Fitting a nanobody to the strands of a putative endonuclease domain

A protein surface that mixes aromatic rings, exposed backbone and charged side chains poses an awkward chemical problem. A binder has to cover the oily parts while offering partners to the polar groups that it takes away from water. The site here was such a surface, formed by strands, a loop and nearby helical residues of a putative restriction endonuclease domain-containing protein from Verrucomicrobiales. All structures and effects described here were computed, with each design judged at its predicted interface, and none was measured.

The target sequence, possibly one domain of the protein, was: MGIPKAICQHSIEKYYDLEEQAVSKSEFADDEIRSMAGASPDHCLITANLIGELGIRLKGKTCTPYDGNLRIKIPATGLVTYPDASVFCKKLEFDPKDKRQQTAINPTIVFEVLSKSTESYDRGKKAENYRQLESLKAYVLVSQTSPHIEIYERHGDGFWFLTEAKGLDQELPIKSLGLKLPLAEVYDRMKFGKQK

The starting binder was a 123-residue nanobody: QVQLVESGGGLVQAGGSLRLSCAASGSNISTYAAGWYRQAPGKERELVAAILSNGKTGYADSVKGRFTISRDNAKNTVYLQMNSLKPEDTAVYYCNFNPFGVVPVSLSEYAYWGKGTPVTVSS

Co-folded model of the target and the binder:
């Protein structure tokens, strides 16, 4: 009956209490609280464009987009994080361990706008966690450095398929929402390696 | 970094069998997804079969029931057993390993690809 090694470990209930009082966002992973980096202006611009385009295309439909302040928990792994955007096609369900009902557990799609400091994590460990989220039909990685968006879509029996759209003249199909995102709109007002 | 060696291709008569192998070196592939793809002349590369790290398999409709994908993590190798071969199966066959556990629909910088092994099925 070993006592868990509790050095630097936190319970999820403690994380929720600390996070409620925090002035900046943190993730909870592997019983640890990890600060999340602030967003650059380019990250914020892409995120704003993305949420705006989702809002237009989902208006009047059953799926609802949310901004980067909605906290998500992946029950199978215990990861708690803030995707840059999320879409829910069913009524929000909350983590019962979060007494404040501010941590959703059933997103249909999540979106991450990649930064240099987070890209390895977002493509690796974080993506592995998202694939364990039962409700999730897709996760989307949006580049900041070129007009490039990747979508990873659930296909059944544990399979995930990767599709990419490269170039401002391209659209990203999102099969689970029955819509396409034009890269020109997601990257509106972004400048990529242009002189002027 | 990861090097892939495909083998087992060749010329075979319709109705025959071949077994393709894809051996990896440079990294342990036990947590990777793996796939076999084929490209006939003038056609795009298409997914034929995939296997996840947990052993689950998937197949294109055109090969279902005839082809079997398998993996041997101890040998760092993925196989494609091809039975009841048809002239339409003639193509260059490529293996792929993806360290993120996903199956690319097309070429991706986040997957390792072999150089291909040609298969010709004569009538």

Residues are numbered sequentially along each chain, with no antibody numbering scheme. In the starting model, the binder's CDR3 loop paired its backbone with target W160 and L162 and reached toward target R123 and R131, while CDR2 lay against target G158 and F159. Each round made one substitution in the best design so far, and only improvements were carried forward.

Round 1 tried I51F in CDR2, and predicted binding was sharply reduced. The isoleucine had made no consistent contact with the target, yet the variant could not be placed reliably. The contacts did not explain this, though a bulky ring may have disturbed the nanobody's own packing.

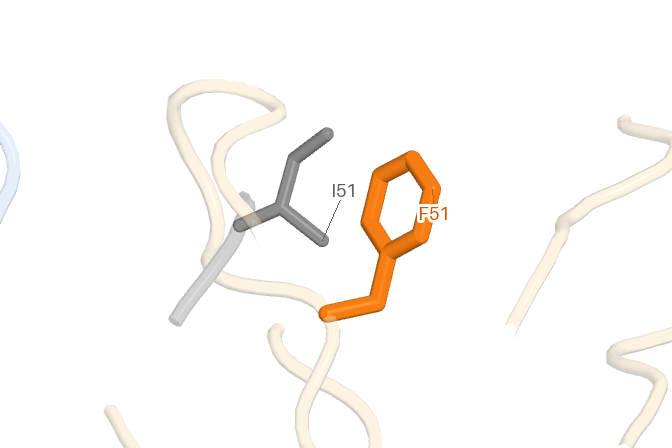
I51F, with no target residue near enough to draw; close-ups show the old side chain in gray, the new one in orange and any target residues in blue. In every panel, a dashed line is a polar contact in that particular model; the text counts only contacts that most of the models share.

In round 2, S108A in CDR3 was predicted to weaken binding. The serine had only grazed target L162 and E164, and with alanine the complex became uncertain. Its hydroxyl may have mattered more than such light contact suggested.

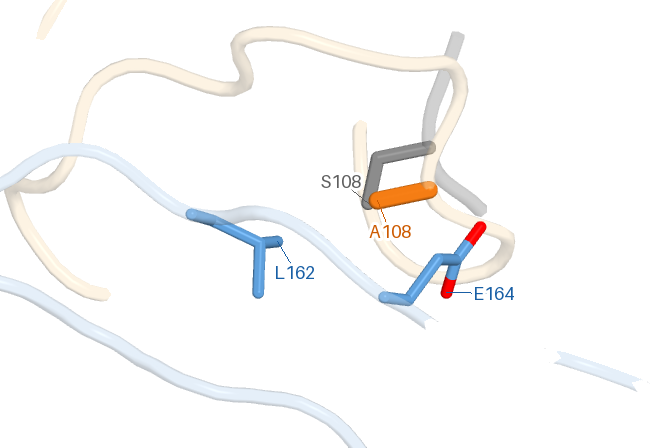
S108A with target L162 and E164.

V103P, in round 3, was predicted to diminish binding greatly. This CDR3 valine had rested against target F159 and F161 and formed backbone hydrogen bonds with W160 and L162. The variant had no dependable binding mode. Proline lacks a backbone NH and restricts the chain, so it probably disrupted that strand-like pairing.

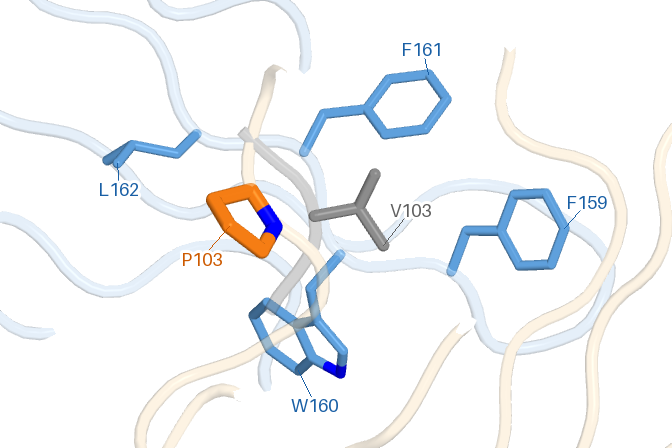
V103P with target F159, W160, F161 and L162.

Round 4 reversed a CDR2 charge with K56E, and predicted affinity fell steeply. The lysine had brushed target D157 and F159, whereas the variant's position was unresolved. Putting a carboxylate near D157 plausibly turned attraction into repulsion.

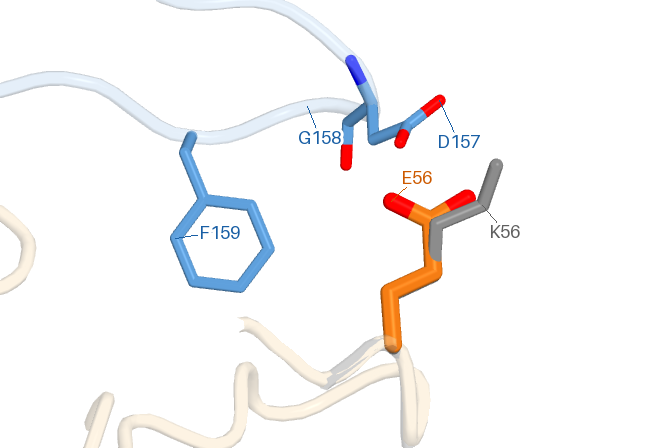
K56E, laid onto the earlier design's pose, with target D157, G158 and F159.

With T57W in round 5, the nanobody was predicted to bind far more weakly. This CDR2 threonine had made only glancing contact with target F159. Tryptophan gave no trustworthy complex, perhaps because its large ring could not fit without shifting the loop.

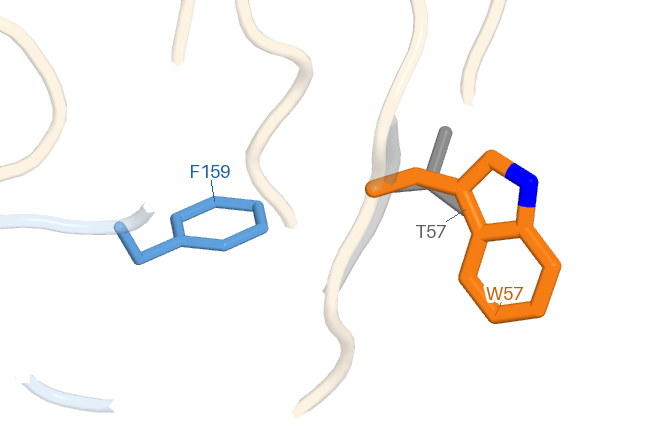
T57W, laid onto the earlier design's pose, with target F159.

Round 6 brought L52N, also in CDR2, and predicted binding was reduced. Leucine had covered target G158 and F159, and the asparagine variant could not be positioned with confidence. A polar amide was presumably a poor replacement for hydrocarbon against a phenyl ring.

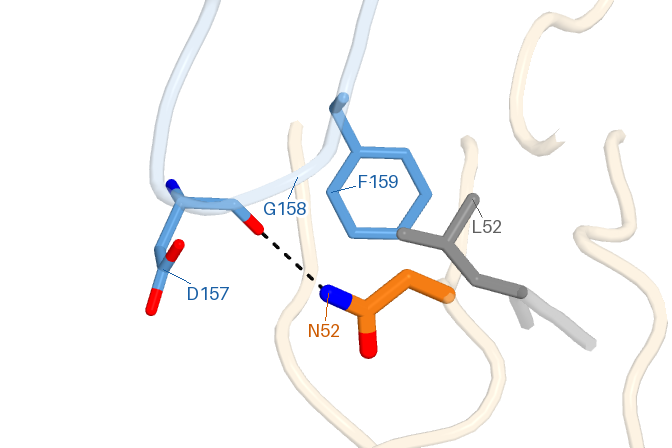
L52N with target D157, G158 and F159.

In round 7, V103N was predicted to weaken binding severely. The valine's contacts with target F159 and F161 gave way to an uncertain arrangement. Asparagine retains a backbone NH, so the side chain evidently mattered too: valine is nonpolar, and its branching next to the backbone favors an extended strand.

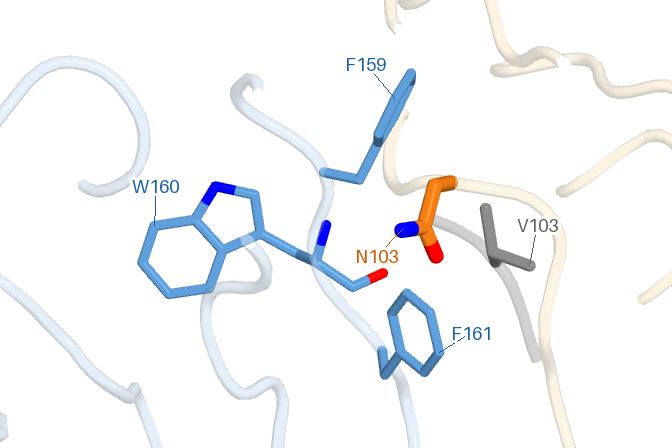
V103N with target F159, W160 and F161.

P104L, in round 8, left predicted binding essentially unchanged. The CDR3 proline had skimmed target L162, and leucine met it more fully. Binder K56 gained a hydrogen bond to the backbone of target D157 and contact with F159, while binder F100 traded target R123 for L162 and framework L47 lost target F161. Gains and losses apparently balanced, and proline stayed.

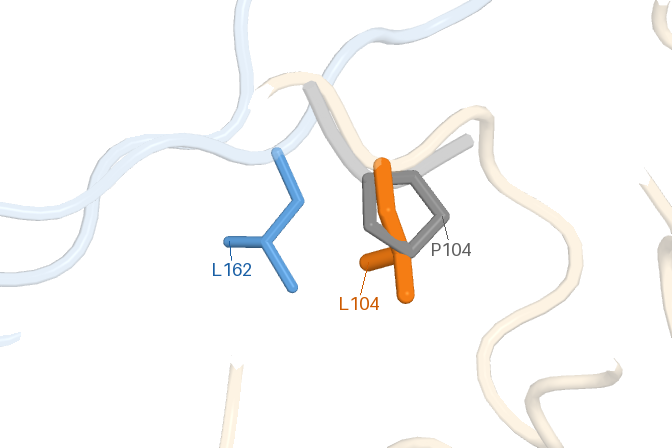
P104L with target L162.

Round 9 tested P104R, and predicted affinity fell. Where proline had lightly touched target L162, arginine left the complex poorly defined. Since leucine had been tolerated, the likely trouble was a long, charged side chain beside a nonpolar neighbor.

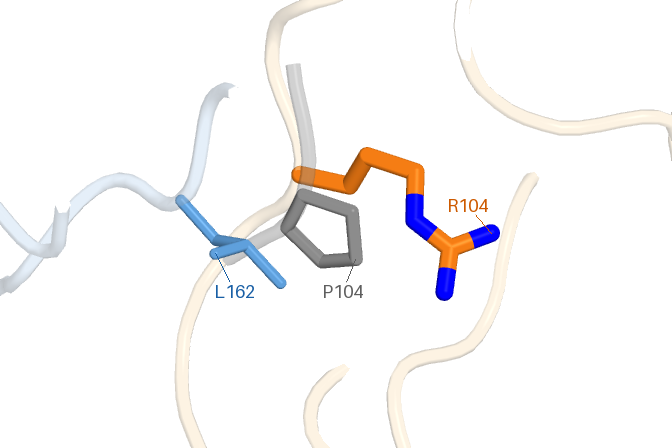
P104R with target L162.

In round 10, N54S in CDR2 was predicted to strengthen binding, and it became part of the best design so far. Neither asparagine nor serine made a lasting contact with the target, so the interface offered no explanation. An effect on the loop's shape was one possibility.

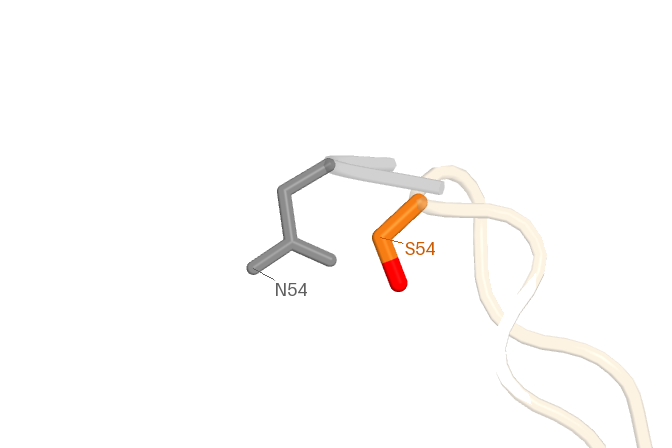
N54S, with no target residue near enough to draw.

Round 11 introduced V102R, and predicted binding was greatly reduced. This CDR3 valine had nestled among target R131, Y152 and W160, and no reliable complex emerged with arginine. The new side chain probably crowded the aromatic rings while bringing positive charge close to R131.

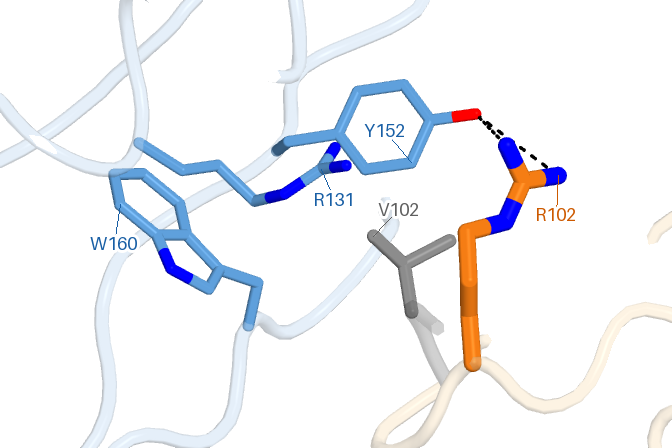
V102R with target R131, Y152 and W160.

Y110E, in round 12, was predicted to diminish binding drastically. The CDR3 tyrosine had hydrogen-bonded to target R123 and lain against both R123 and E150. Glutamate might in principle pair with the arginine, but the variant's placement was uncertain. Losing the broad ring and adding negative charge near E150 could both have contributed.

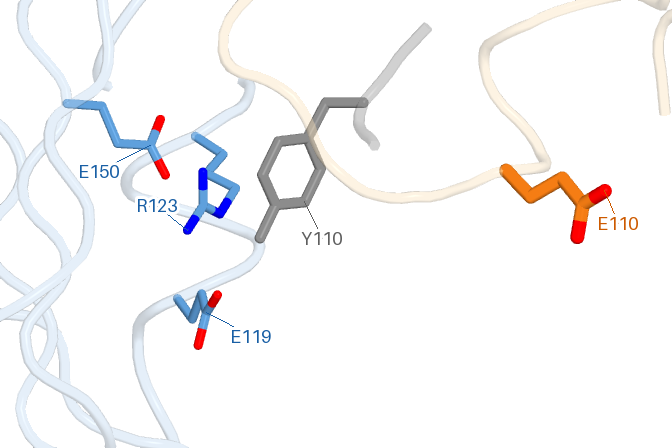
Y110E, laid onto the earlier design's pose, with target E119, R123 and E150.

With V105T in round 13, predicted affinity rose, and the substitution was carried forward. This CDR3 valine had touched target F161 and L162 and paired with the L162 backbone. Threonine gave up the packing against L162 but kept the rest, adding hydrogen bonds to the L162 backbone and to target T163. Swapping a methyl for a hydroxyl preserved the branched shape and seemingly supplied a partner for nearby polar groups.

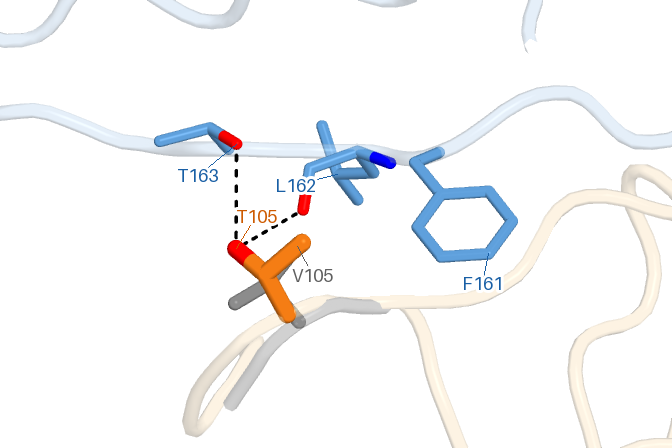
V105T with target F161, L162 and T163.

Round 14 tried G58N in CDR2, which was predicted to boost binding greatly and joined N54S and V105T in the best design so far. Glycine had scarcely reached target F159. Asparagine lay against both F159 and F161 and hydrogen-bonded to target H155, although binder F100 lost contact with target R123. The added side chain appeared to fill vacant space beside the rings while presenting its amide to the histidine.

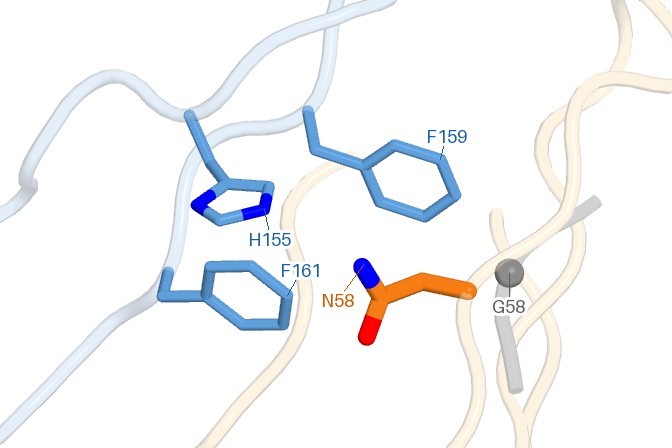
G58N with target H155, F159 and F161.

In round 15, L52I made no appreciable difference to predicted binding. Isoleucine covered target G158 and F159 as leucine had, and binder K56 gained contact with F159. Together with L52N, this suggested that nonpolar character mattered more here than exact branching. Leucine was retained.

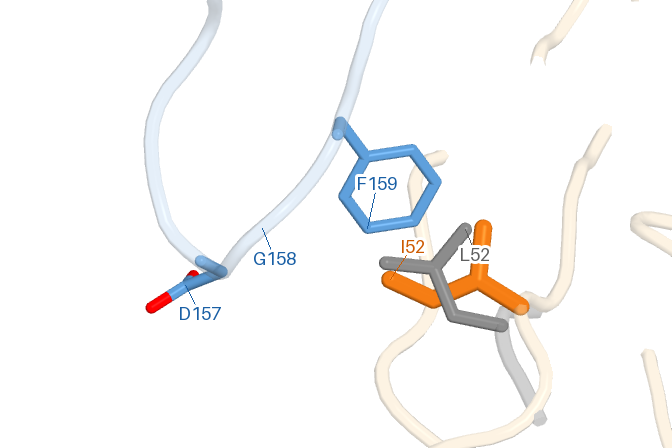
L52I with target D157, G158 and F159.

The V103L variant of round 16 was predicted to bind much more weakly. Leucine kept the contacts with target F159 and F161 and the backbone bonds to W160 and L162, while binder A50 gained contact with F159 and binder V102 with L162. These contacts did not account for the drop. With proline, asparagine and leucine all faring badly, the position seemed to need valine's particular size and shape.

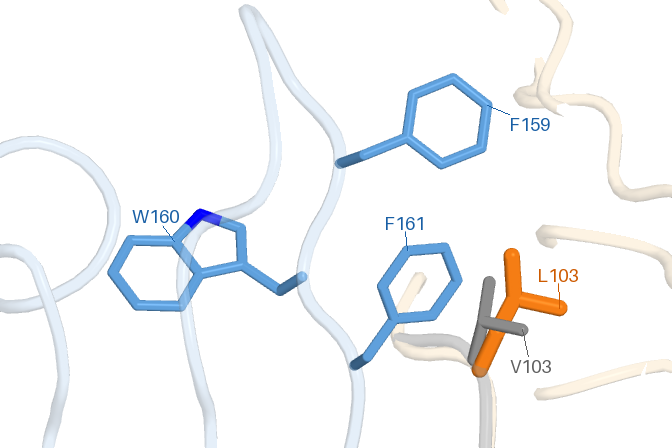
V103L with target F159, W160 and F161.

Round 17 made S108N, and predicted binding was reduced. By this stage the serine formed a hydrogen bond to target E164, but so did asparagine, leaving the cause unclear. Taken with S108A, the result suggested a preference for a small hydroxyl-bearing side chain.

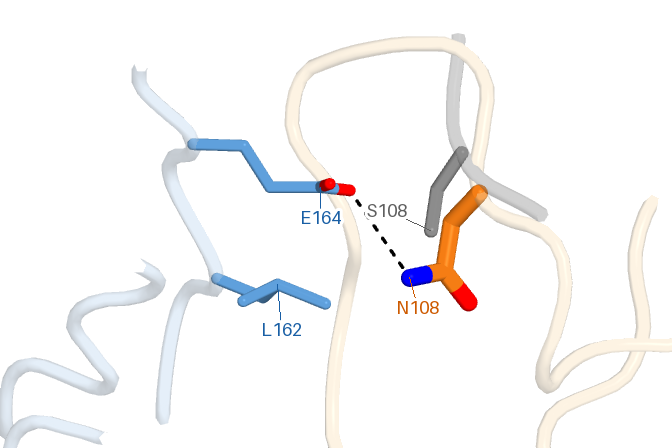
S108N with target L162 and E164.

In round 18, F100D in CDR3 left predicted affinity about level and was not adopted. Phenylalanine had hydrogen-bonded through its backbone to target R131, which aspartate only grazed. Binder A50 gained contact with target F159 and binder V102 with L162, while binder E109 came close to the like-charged target E150. The ring appeared dispensable, but an acid near the arginine brought no net benefit.

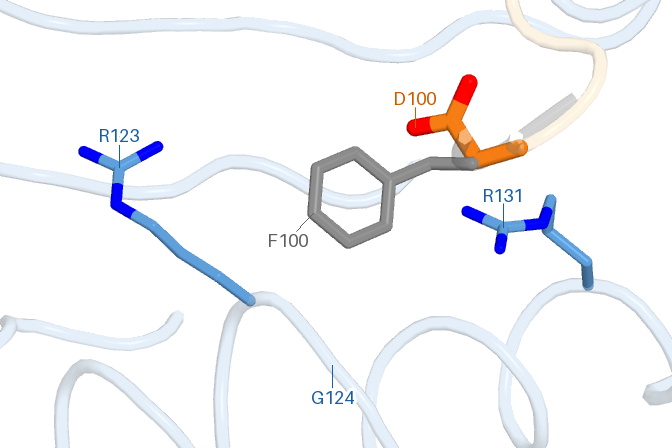
F100D with target R123, G124 and R131.

The best design overall combined N54S, G58N and V105T. It had a confidently modelled interface and was predicted to bind far more tightly than the starting nanobody. Its sequence was: QVQLVESGGGLVQAGGSLRLSCAASGSNISTYAAGWYRQAPGKERELVAAILSSGKTNYADSVKGRFTISRDNAKNTVYLQMNSLKPEDTAVYYCNFNPFGVVPTSLSEYAYWGKGTPVTVSS

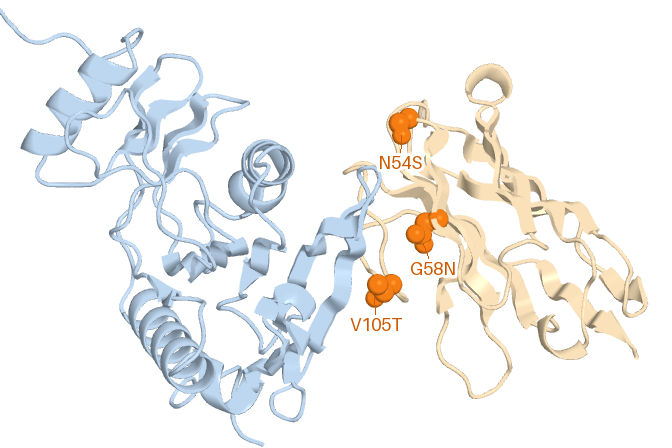
The whole final complex, with the target in pale blue, the binder in pale orange and the side chains that differ from the start as orange spheres.

For this target, the predictions favored a binder that paired its backbone with target W160 and L162 and covered the neighboring rings with well-fitted side chains. In CDR3, that meant valine at 103 against target F159 and F161, valine at 102 among R131, Y152 and W160, and threonine at 105 to hydrogen-bond with L162 and T163. Tyrosine at binder position 110 suited target R123, and serine at 108 suited E164. In CDR2, the largest predicted gain came from asparagine at 58, which reached target H155 while touching both phenylalanines. Position 52 accepted leucine or isoleucine, lysine at 56 sat beside target D157, and serine was preferred at 54 for unclear reasons. Framework L47 added cover for target F161.

The predictions argued against large aromatics at binder positions 51 and 57, asparagine at 52, glutamate at 56 or 110, arginine at 102 or 104, and every replacement tried at 103 and 108. Position 100 tolerated aspartate and 104 tolerated leucine, without gain. At the interface itself, the models rewarded small polar side chains that added hydrogen bonds while leaving the backbone pairing and its nonpolar core in place.